Side-chain substitutions in a nanobody against a Deinococcus response regulator

The target was a DNA-binding response regulator from Deinococcus.

Target sequence: MRKWQIFLLEDDPGLRDLLVDHLNASGHQVQSCRTLTEAYSLLEQWTPDLVLLDLNLPDGDGLDLIPTIQSLGNLPVLIITARGSVPDRVQGLNQGADDYLIKPFAMDEFDARIKALLRRVHPQEQVMILAGTTLDINKCTLLTEQGNTLLTDHELRIMEYLMQNASRVVSREVLEQYVYGWYIPASNSIEVRVSVLRKKLRQIGSQLNIRALRKAGYALFVEE

Starting nanobody, numbered sequentially rather than by an antibody scheme: EVQLVESGGGLVQPGGSLRLSCAASGFTVGDRLMSWVRQAPGKGLEWVSYITALGGNTNYADSVKGRFTISRDNSKNTLYLQMNSLRAEDTASYYCARSLIAGEEYDVWGQGTLVTVSS

Structure prediction before any mutation:
């Protein structure tokens, strides 16, 4: 199962800790903030896969963050708030939120809405095909006519980024930021994961190859 | 056999337009980063433009930005270069090339097509 990078903006420490623990136990990576100011700062350095947004924050209205989130790309936004009147819900959705969840809520409903948002917003990115090799993002698999293999979450992110940028040299630093987000390991973990990916690509007979370009980074290319 | 065949070159007046075509065979053009490269008489090779495999993202040399447009038609397995507002300094042989790694290696070249911009 793919593991998602989730940003949570919630100022209540009890709910924030509960949601962080729940999402981590579901296998996701979660970063949280309690203020708009902290959120703007984090989003300058990090692009999550999903934003969970409370509207009532100590330093302003959470809806003010939506234009910034939209500037980062096609990021799904789930509003989670006690502001639950019909006009408030319409306002949130009209300003670009993808769904709205009123406190208090059942955790099963929370999980179902997150799953639906991630699937709905990324339908064209669920499968990437290049030169007869298919990356299935939801199933975490690489597939060719000769076979298939499972990927870990980090391997999936490496393949996704390299396939999107096929034939371009991608620096180690850029790849690390995309793959690990906020927490970059101190060791040669990208090198190890690329080595595993090369083996998996060979195992399924893929035409895709990953070349390490000393001091420049990595490039995925199509070999005949 | 992997081949690239350019066409559409010729003589054109300054300010005019031409559209170059590059027919590919032996591979799928949409699976590769494809480039246009030119060589003016007596000069070295100058990269002009590329289009990426996934997403079809384009990039251009500063000397041609806003005047040239790279595109492809995957159903015809053909790469195009639309050249507008042509200038004398655009006079060159234009080659389409398949990139192995952008800015590093070209592994397949066409024969080239000559574009002459002159009064």
């Amino acid at each position: 199962m793919r593991k998602w990078q989730i940003f949570l903006l919630e100022d209540d420490p009890g709910l924030r800790d509960l949601l962080v623990d729940h999402l981590n136990a579901s296998g996701h990576q979660v970063q949280s903030c309690r203020t708009l100011t902290e959120a703007y700062s984090l989003l300058e350095q990090w692009t999550p896969d999903l934003v969970l947004l409370d509207l009532n924050l100590p330093d302003g209205d959470g809806l003010d963050l939506i234009p910034t989130i939209q500037s980062l790309g096609n990021l799904p936004v789930l509003i989670i708030t006690a502001r639950g009147s019909v006009p408030d819900r319409v306002q949130g959705l009209n300003q670009g939120a993808d769904d709205y969840l009123i406190k208090p809520f059942a955790m099963d409903e929370f999980d179902a809405r997150i799953k639906a948002l991630l699937r709905r917003v990324h339908p064209q990115e669920q499968v990437m095909i290049l030169a007869g090799t298919t990356l299935d993002i939801n199933k975490c698999t690489l597939l060719t006519e000769q076979g298939n293999t499972l990927l870990t979450d980090h391997e999936l992110r490496i393949m996704e980024y390299l396939m999107q940028n096929a034939s371009r040299v991608v620096s180690r630093e850029v790849l690390e930021q995309y793959v690990y987000g906020w927490y970059i390991p101190a060791s040669n973990s990208i090198e190890v994961r690329v080595s595993v990916l090369r083996k998996k690509l060979r195992q399924i007979g893929s035409q895709l190859n990953i070349r390490a370009l000393r001091k420049a980074g990595y490039a995925l290319f199509v070999e005949e | 056999e992997v081949q690239l065949v350019e066409s559409g070159g010729g003589l054109v007046q300054p300010g005019g337009s031409l559209r170059l075509s590059c027919a590919a065979s032996g591979f799928t053009v949409g699976d590769r980063l494809m480039s246009w490269v030119r060589q003016a008489p007596g000069k070295g090779l100058e990269w002009v433009s590329y289009i990426t495999a996934l997403g079809g993202n384009t990039n251009y040399a500063d000397s041609v930005k806003g005047r040239f447009t790279i595109s492809r038609d995957n159903s015809k397995n053909t790469l195009y270069l639309q050249m507008n507002s042509l200038r004398a300094e655009d006079t060159a042989s234009y080659y389409c090339a398949r990139s192995l790694i952008a800015g590093e290696e070209y592994d397949v070249w066409g024969q080239g097509t000559l574009v002459t911009v002159s009064s």

All structures and binding effects described here were computed, and none were measured.

1. The first variant carried L54I, in CDR2 of the binder, where leucine rested against the target's helical residues M163 and Q164. The substituted binder was predicted to bind more readily than the starting design. Isoleucine kept both contacts and also reached M128 and L130 on a target strand. Since the two side chains are isomers, the gain probably came from shape, with branching nearer the backbone suiting this largely nonpolar patch. The L54I variant became the current lead.

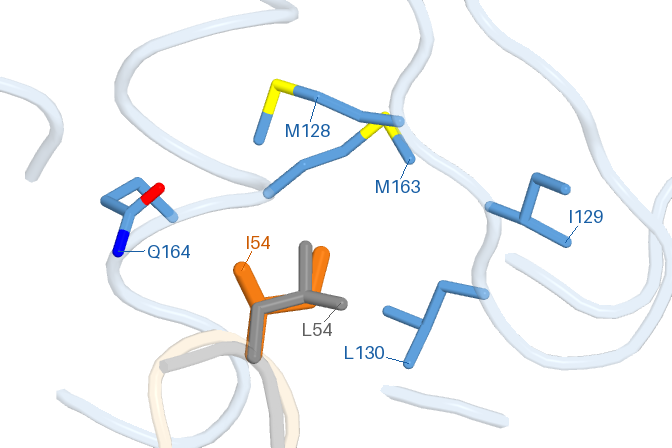
L54I beside target residues M128, L130, M163 and Q164, with the old side chain in gray, the new one in orange and the target's residues in blue. Each close-up shows one of several predicted models, with close polar atoms joined by dashes; the text goes by what most predictions agree on, which may be fewer bonds.

2. S99Q changed a CDR3 serine that only grazed the target's S167. Once this substitution was made, binding was expected to fall far below that of the current lead. The variant could not be placed reliably on the target, so its contacts were unknown. The longer glutamine may have lacked room or disturbed the shape of the loop. Serine was retained.

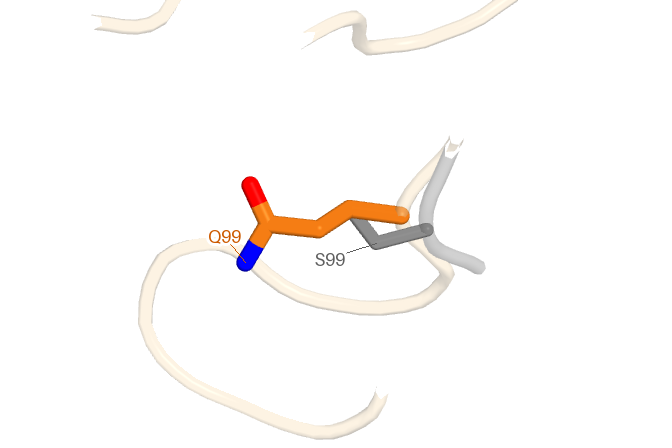
S99Q laid onto the earlier design's pose, with no target residue near enough to be drawn.

3. L100Q replaced a CDR3 leucine that lay against the target's F221 and made a backbone hydrogen bond to its S167. With L100Q, the modelled binder appeared to bind about as tightly as the current lead. Glutamine preserved both interactions. A backbone hydrogen bond need not depend on the side chain, and the methylene groups of glutamine could plausibly stand in for leucine against an aromatic ring. The substitution was not carried forward.

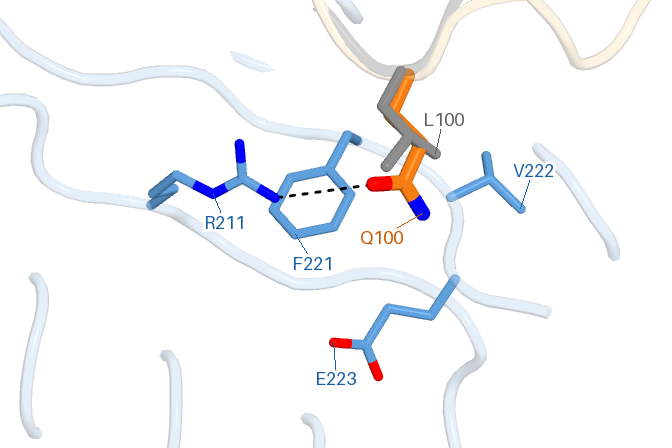
L100Q with target residues R211, F221, V222 and E223.

4. L33P altered a CDR1 leucine that contacted S167 and R168 in a target loop. Following this substitution, the complex was predicted to be much less stable, and no dependable binding arrangement emerged. Proline restricts the backbone and lacks an amide hydrogen, so it may have distorted CDR1 as well as removing the fit that leucine provided. The current lead kept L33.

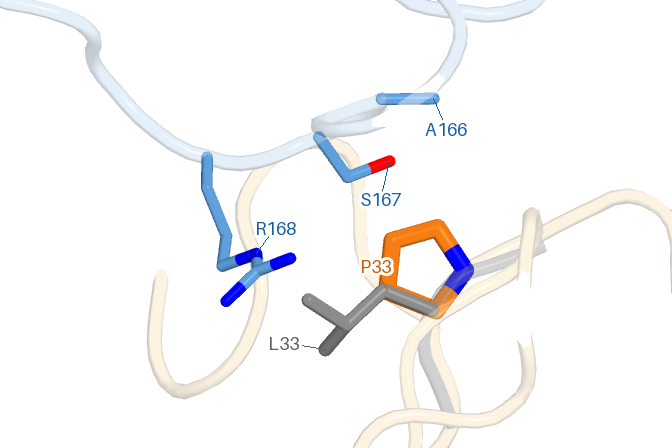
L33P laid onto the earlier design's pose, near target residues A166, S167 and R168.

5. R98N exchanged the arginine at the base of CDR3, which formed a salt bridge with the target's E224. The point to note was that it greatly weakened the predicted interaction, leaving the binder's position on the target uncertain. Asparagine is shorter and neutral, so a likely cost was the loss of positive charge near that glutamate, although the arginine may also have supported its own loop. R98 stayed.

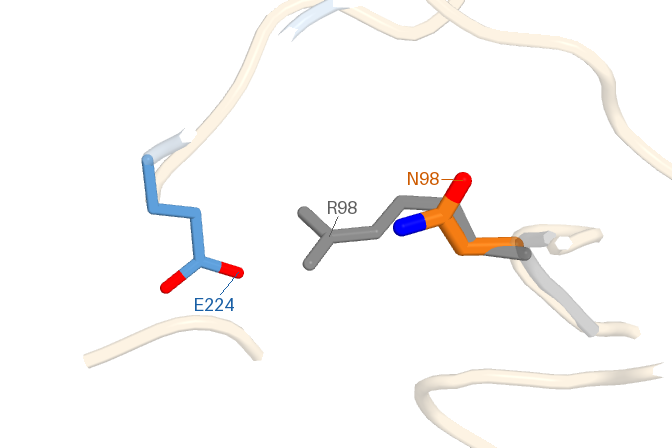
R98N laid onto the earlier design's pose, with target residue E224.

6. Y50Q replaced a CDR2 tyrosine that leaned on the target's R168. This variant was predicted to bind far less readily than the current lead, and it yielded no trustworthy model of the complex. An aromatic ring offers arginine a broad, flat surface, and a flexible, neutral glutamine presumably supplied nothing to compensate for its removal. The substitution was dropped.

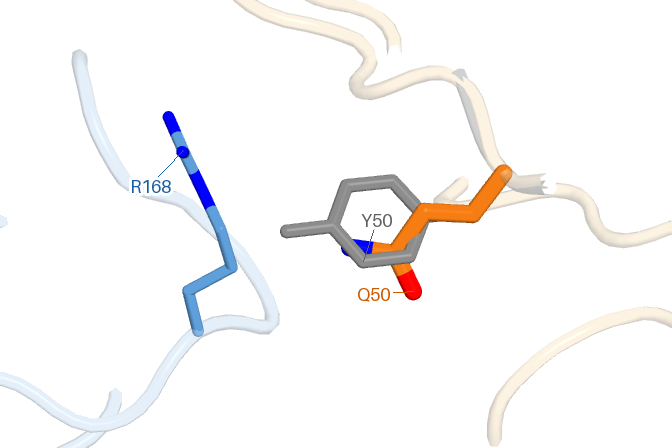
Y50Q laid onto the earlier design's pose, with target residue R168.

7. R32H/L33N changed adjacent CDR1 residues, of which R32 touched the target's V222 and L33 touched its S167 and R168. Once both were replaced, binding was expected to decrease sharply relative to the current lead. The new contacts could not be assigned with confidence. Histidine is shorter than arginine and mostly uncharged, while asparagine is much more polar than leucine, so either substitution or both could have been responsible. Neither was kept.

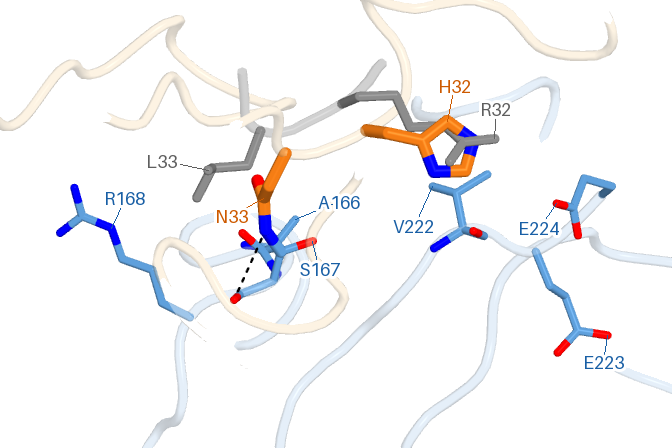
R32H/L33N with target residues A166, S167, R168, V222, E223 and E224.

8. R98D put aspartate in place of the CDR3 arginine that paired with the target's E224. With R98D, the binder appeared in the prediction to bind much less tightly, and it had no well-defined position on the target. A negative charge here could have repelled the glutamate. However, neutral asparagine had also fared very poorly, so the absence of arginine was the simpler explanation for both results. The current lead was unchanged.

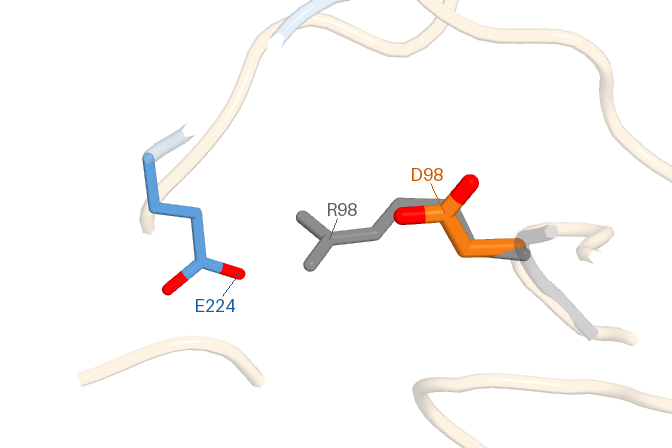
R98D laid onto the earlier design's pose, with target residue E224.

9. Y50D/E104W combined substitutions in two loops. In CDR2, Y50 lay against the target's R168, whereas E104 in CDR3 had no persistent contact with the target. Following the pair, the complex was predicted to be more stable. The binder's D50 formed a salt bridge with target R168, and its W104 settled against target V169, L213 and A216. Backbone hydrogen bonds also appeared from binder I54 to target Q164 and from binder N57 to target R168. In exchange, binder D31 lost its hydrogen bond and packing with target A131, and binder I54 lost touch with target L130. Both charge pairing and the covering of a nonpolar patch were plausible benefits, but neither substitution was tried alone, so the credit could not be divided. This variant, which still carried L54I, became the current lead.

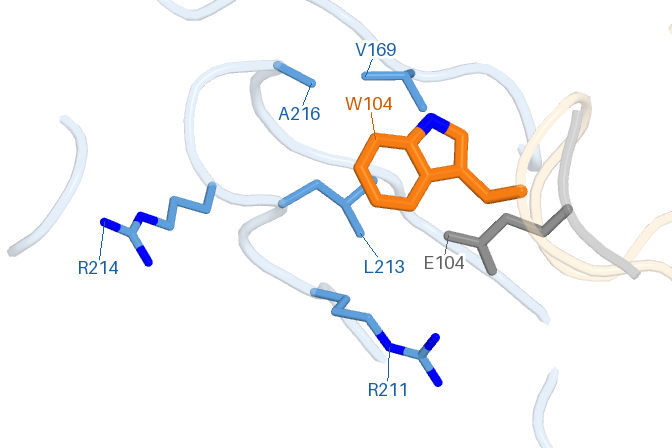
E104W with target residues V169, R211, L213, R214 and A216.

10. A53Y enlarged a CDR2 alanine that made only glancing contact with the target's L130. What mattered about A53Y was that it severely weakened the computed interaction. The tyrosine lay against target L130 and A166 and hydrogen-bonded to the backbone of target M163. Its binder neighbor I54, however, lost its contacts with target M128 and M163 and its backbone hydrogen bond to target Q164. The bulky ring seemed to have gained its own contacts by displacing more valuable ones. Alanine was retained.

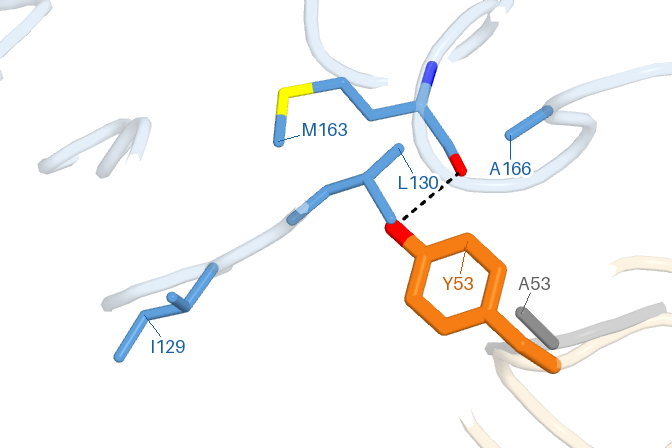
A53Y with the old binder laid onto the new pose, showing target residues I129, L130, M163 and A166.

11. L33T/T58N replaced the CDR1 leucine that sat against target S167 and R168, together with a CDR2 threonine that merely brushed the same arginine. The resulting binder was predicted to bind less readily than the current lead. Its T33 touched target S167 and hydrogen-bonded to the backbone of target A166, but no longer reached target R168. Binder N58 remained marginal, and binder D50 gained packing against that arginine. Elsewhere, a salt bridge that the current lead made between binder R32 and target E224 disappeared, as did the contact between binder L100 and target F221. These losses may have outweighed the new hydrogen bond, though neither substitution could be blamed individually. Both were discarded.

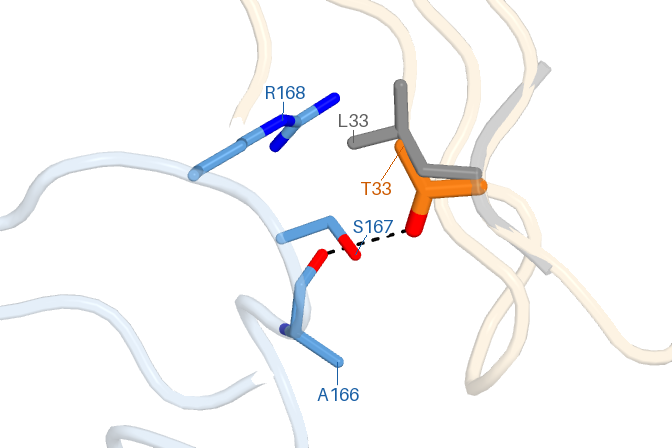
L33T with target residues A166, S167 and R168.

12. L100V shortened the CDR3 leucine that contacted the target's F221 and bonded through its backbone to target S167. Once valine was in place, binding was expected to increase relative to the current lead. Valine made the same interactions, so the contacts did not explain the gain. One possibility was that its compact, beta-branched side chain steadied the loop in a way that neither leucine nor glutamine had. L100V was carried forward into the current lead.

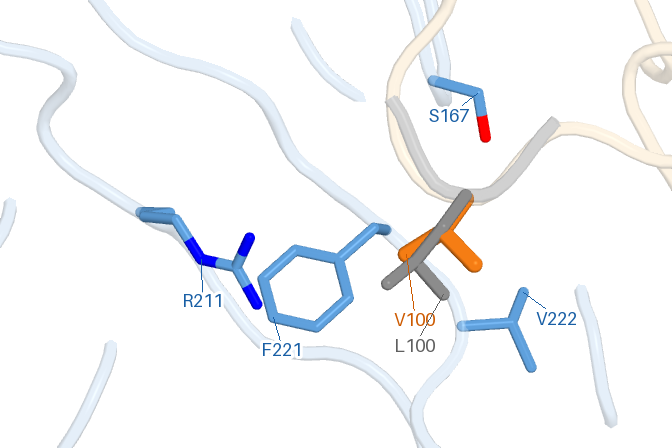
L100V with target residues S167, R211, F221 and V222.

13. R32K exchanged a CDR1 arginine that rested on the target's V222 and formed a salt bridge with its E224. With R32K, the modelled binder appeared to bind less tightly. Lysine maintained the salt bridge but lost the contact with the target valine. This suggested that charge was only part of what arginine contributed, and that its greater reach and flat guanidinium group also helped. R32 was kept.

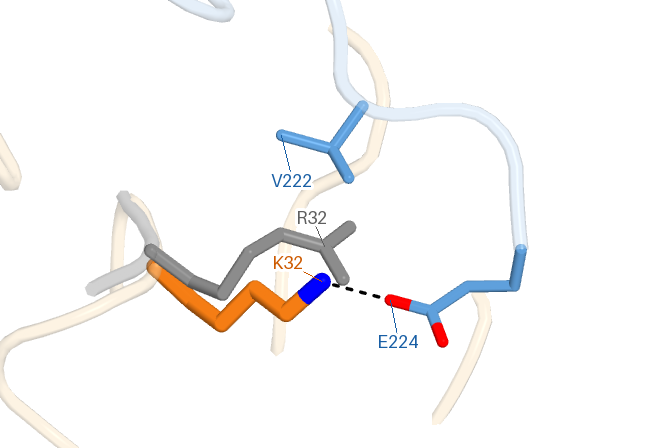
R32K with target residues V222 and E224.

14. L33I substituted an isomer for the CDR1 leucine lying against target S167 and R168. Following L33I, the complex was predicted to be far less stable. Isoleucine still touched both residues, leaving the size of the loss unexplained by contacts. Branching next to the backbone may have fitted poorly here. More generally, every variant that replaced this leucine, alone or in a pair, had fared worse, which suggested a need for its particular shape. The current lead stood.

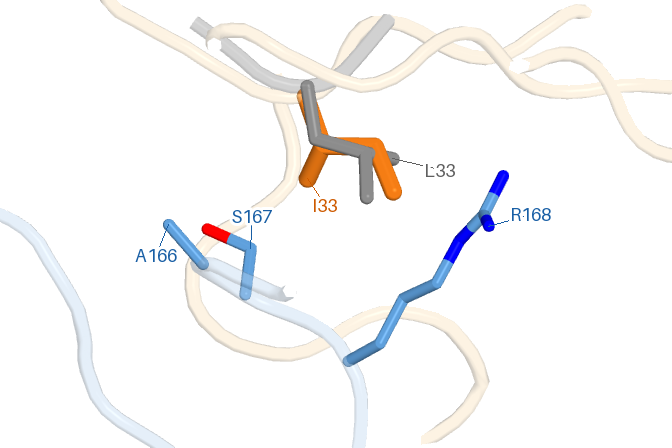
L33I with target residues A166, S167 and R168.

15. T52R changed a CDR2 threonine that nestled against the target's R168. The main result was a large predicted weakening of the interaction, with no reliable placement of the binder. A long, positive side chain beside the target's own arginine could have caused both crowding and repulsion. Threonine stayed.

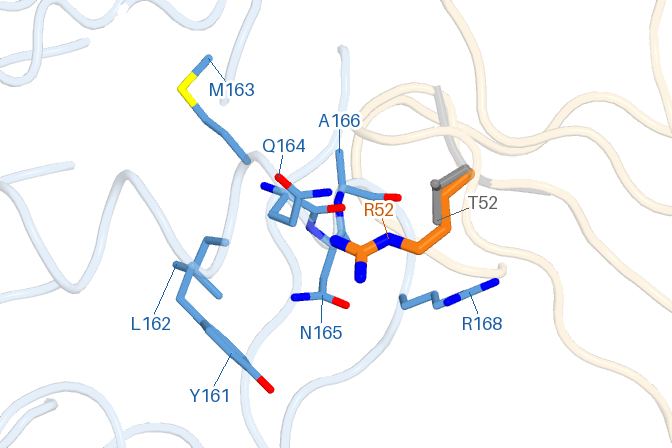
T52R laid onto the earlier design's pose, with target residues Y161 through A166 and R168.

16. D50S replaced the CDR2 aspartate that formed a salt bridge with the target's R168. The serine variant was predicted to bind much less readily, and its bound arrangement remained unresolved. Taken with Y50Q, this suggested that the position needed a good partner for arginine, either an aromatic ring or a carboxylate, and that a neutral polar group was insufficient. It supported the value of D50 in the current lead without showing that aspartate alone surpassed tyrosine. D50 was retained.

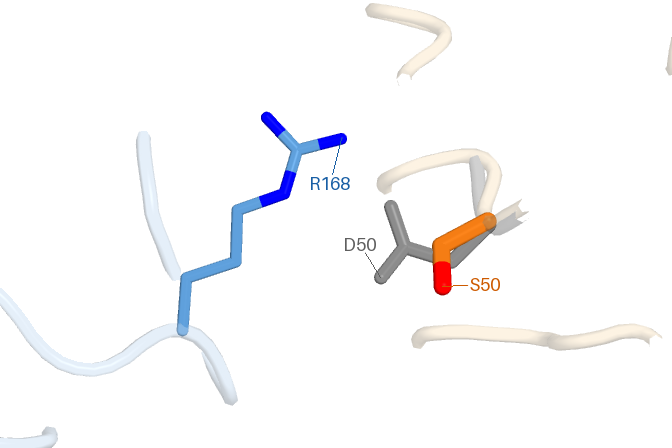
D50S laid onto the earlier design's pose, with target residue R168.

17. S99N/E105T altered two CDR3 residues, of which S99 skimmed the target's S167 and E105 formed a salt bridge with its R211. Once both substitutions were present, binding was expected to drop steeply relative to the current lead. No convincing complex was obtained. Threonine could not supply the negative charge for the salt bridge, but enlarging S99 had already been costly on its own in S99Q, so either change might have contributed. Neither was adopted.

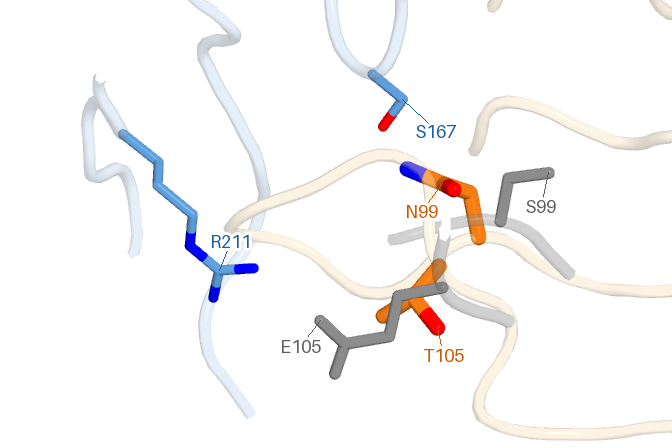
S99N/E105T laid onto the earlier design's pose, with target residues S167 and R211.

The best design overall was variant 12, which carried Y50D/L54I/L100V/E104W. It was predicted to bind far better than the starting nanobody, although confidence in its modelled interface was only moderate.

Final sequence: EVQLVESGGGLVQPGGSLRLSCAASGFTVGDRLMSWVRQAPGKGLEWVSDITAIGGNTNYADSVKGRFTISRDNSKNTLYLQMNSLRAEDTASYYCARSVIAGWEYDVWGQGTLVTVSS

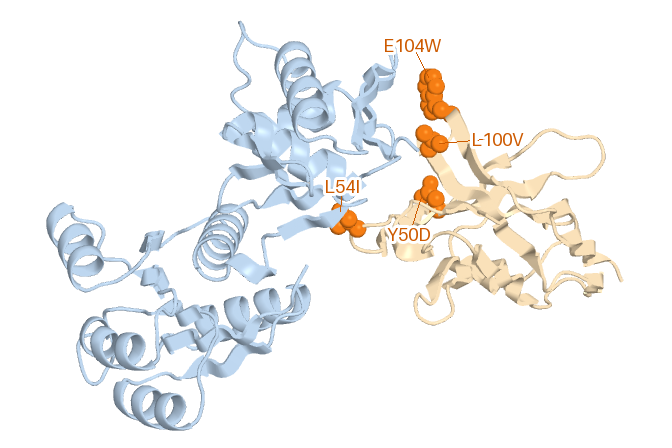
The whole final complex, with the target in pale blue, the binder in pale orange and the side chains that differ from the start as orange spheres.

Against this target, the predictions favored a binder that closely engaged the target loop containing S167 and R168. The binder's V100 and A102 hydrogen-bonded to the serine through their backbones, its D50, T52 and N57 gathered around the arginine, and its L33 touched both. The preferred binder side chains were leucine at 33, a compact threonine at 52 and aspartate at 50, where tyrosine had also served.

Around that loop, the predictions favored well-fitted nonpolar side chains and complementary charges. Isoleucine at binder position 54 met target M128 and M163, valine at 100 met target F221, and the unvaried I101 lay across target R211, L213, A219 and F221. Tryptophan at binder position 104 covered target V169, L213 and A216, though its separate contribution was unknown. Binder R32 paired with target E224, and binder E105 with target R211. Arginine was also preferred at binder position 98, although its early salt bridge was not among the final contacts.

The predictions disfavored added bulk at binder positions 52, 53 and 99, a positive charge beside target R168, glutamine or serine at binder position 50, and the removal of charged partners. They also argued against assuming that similar side chains were interchangeable: lysine fell short of arginine at binder position 32, and the leucine-to-isoleucine substitution that improved predicted binding at 54 greatly reduced it at 33.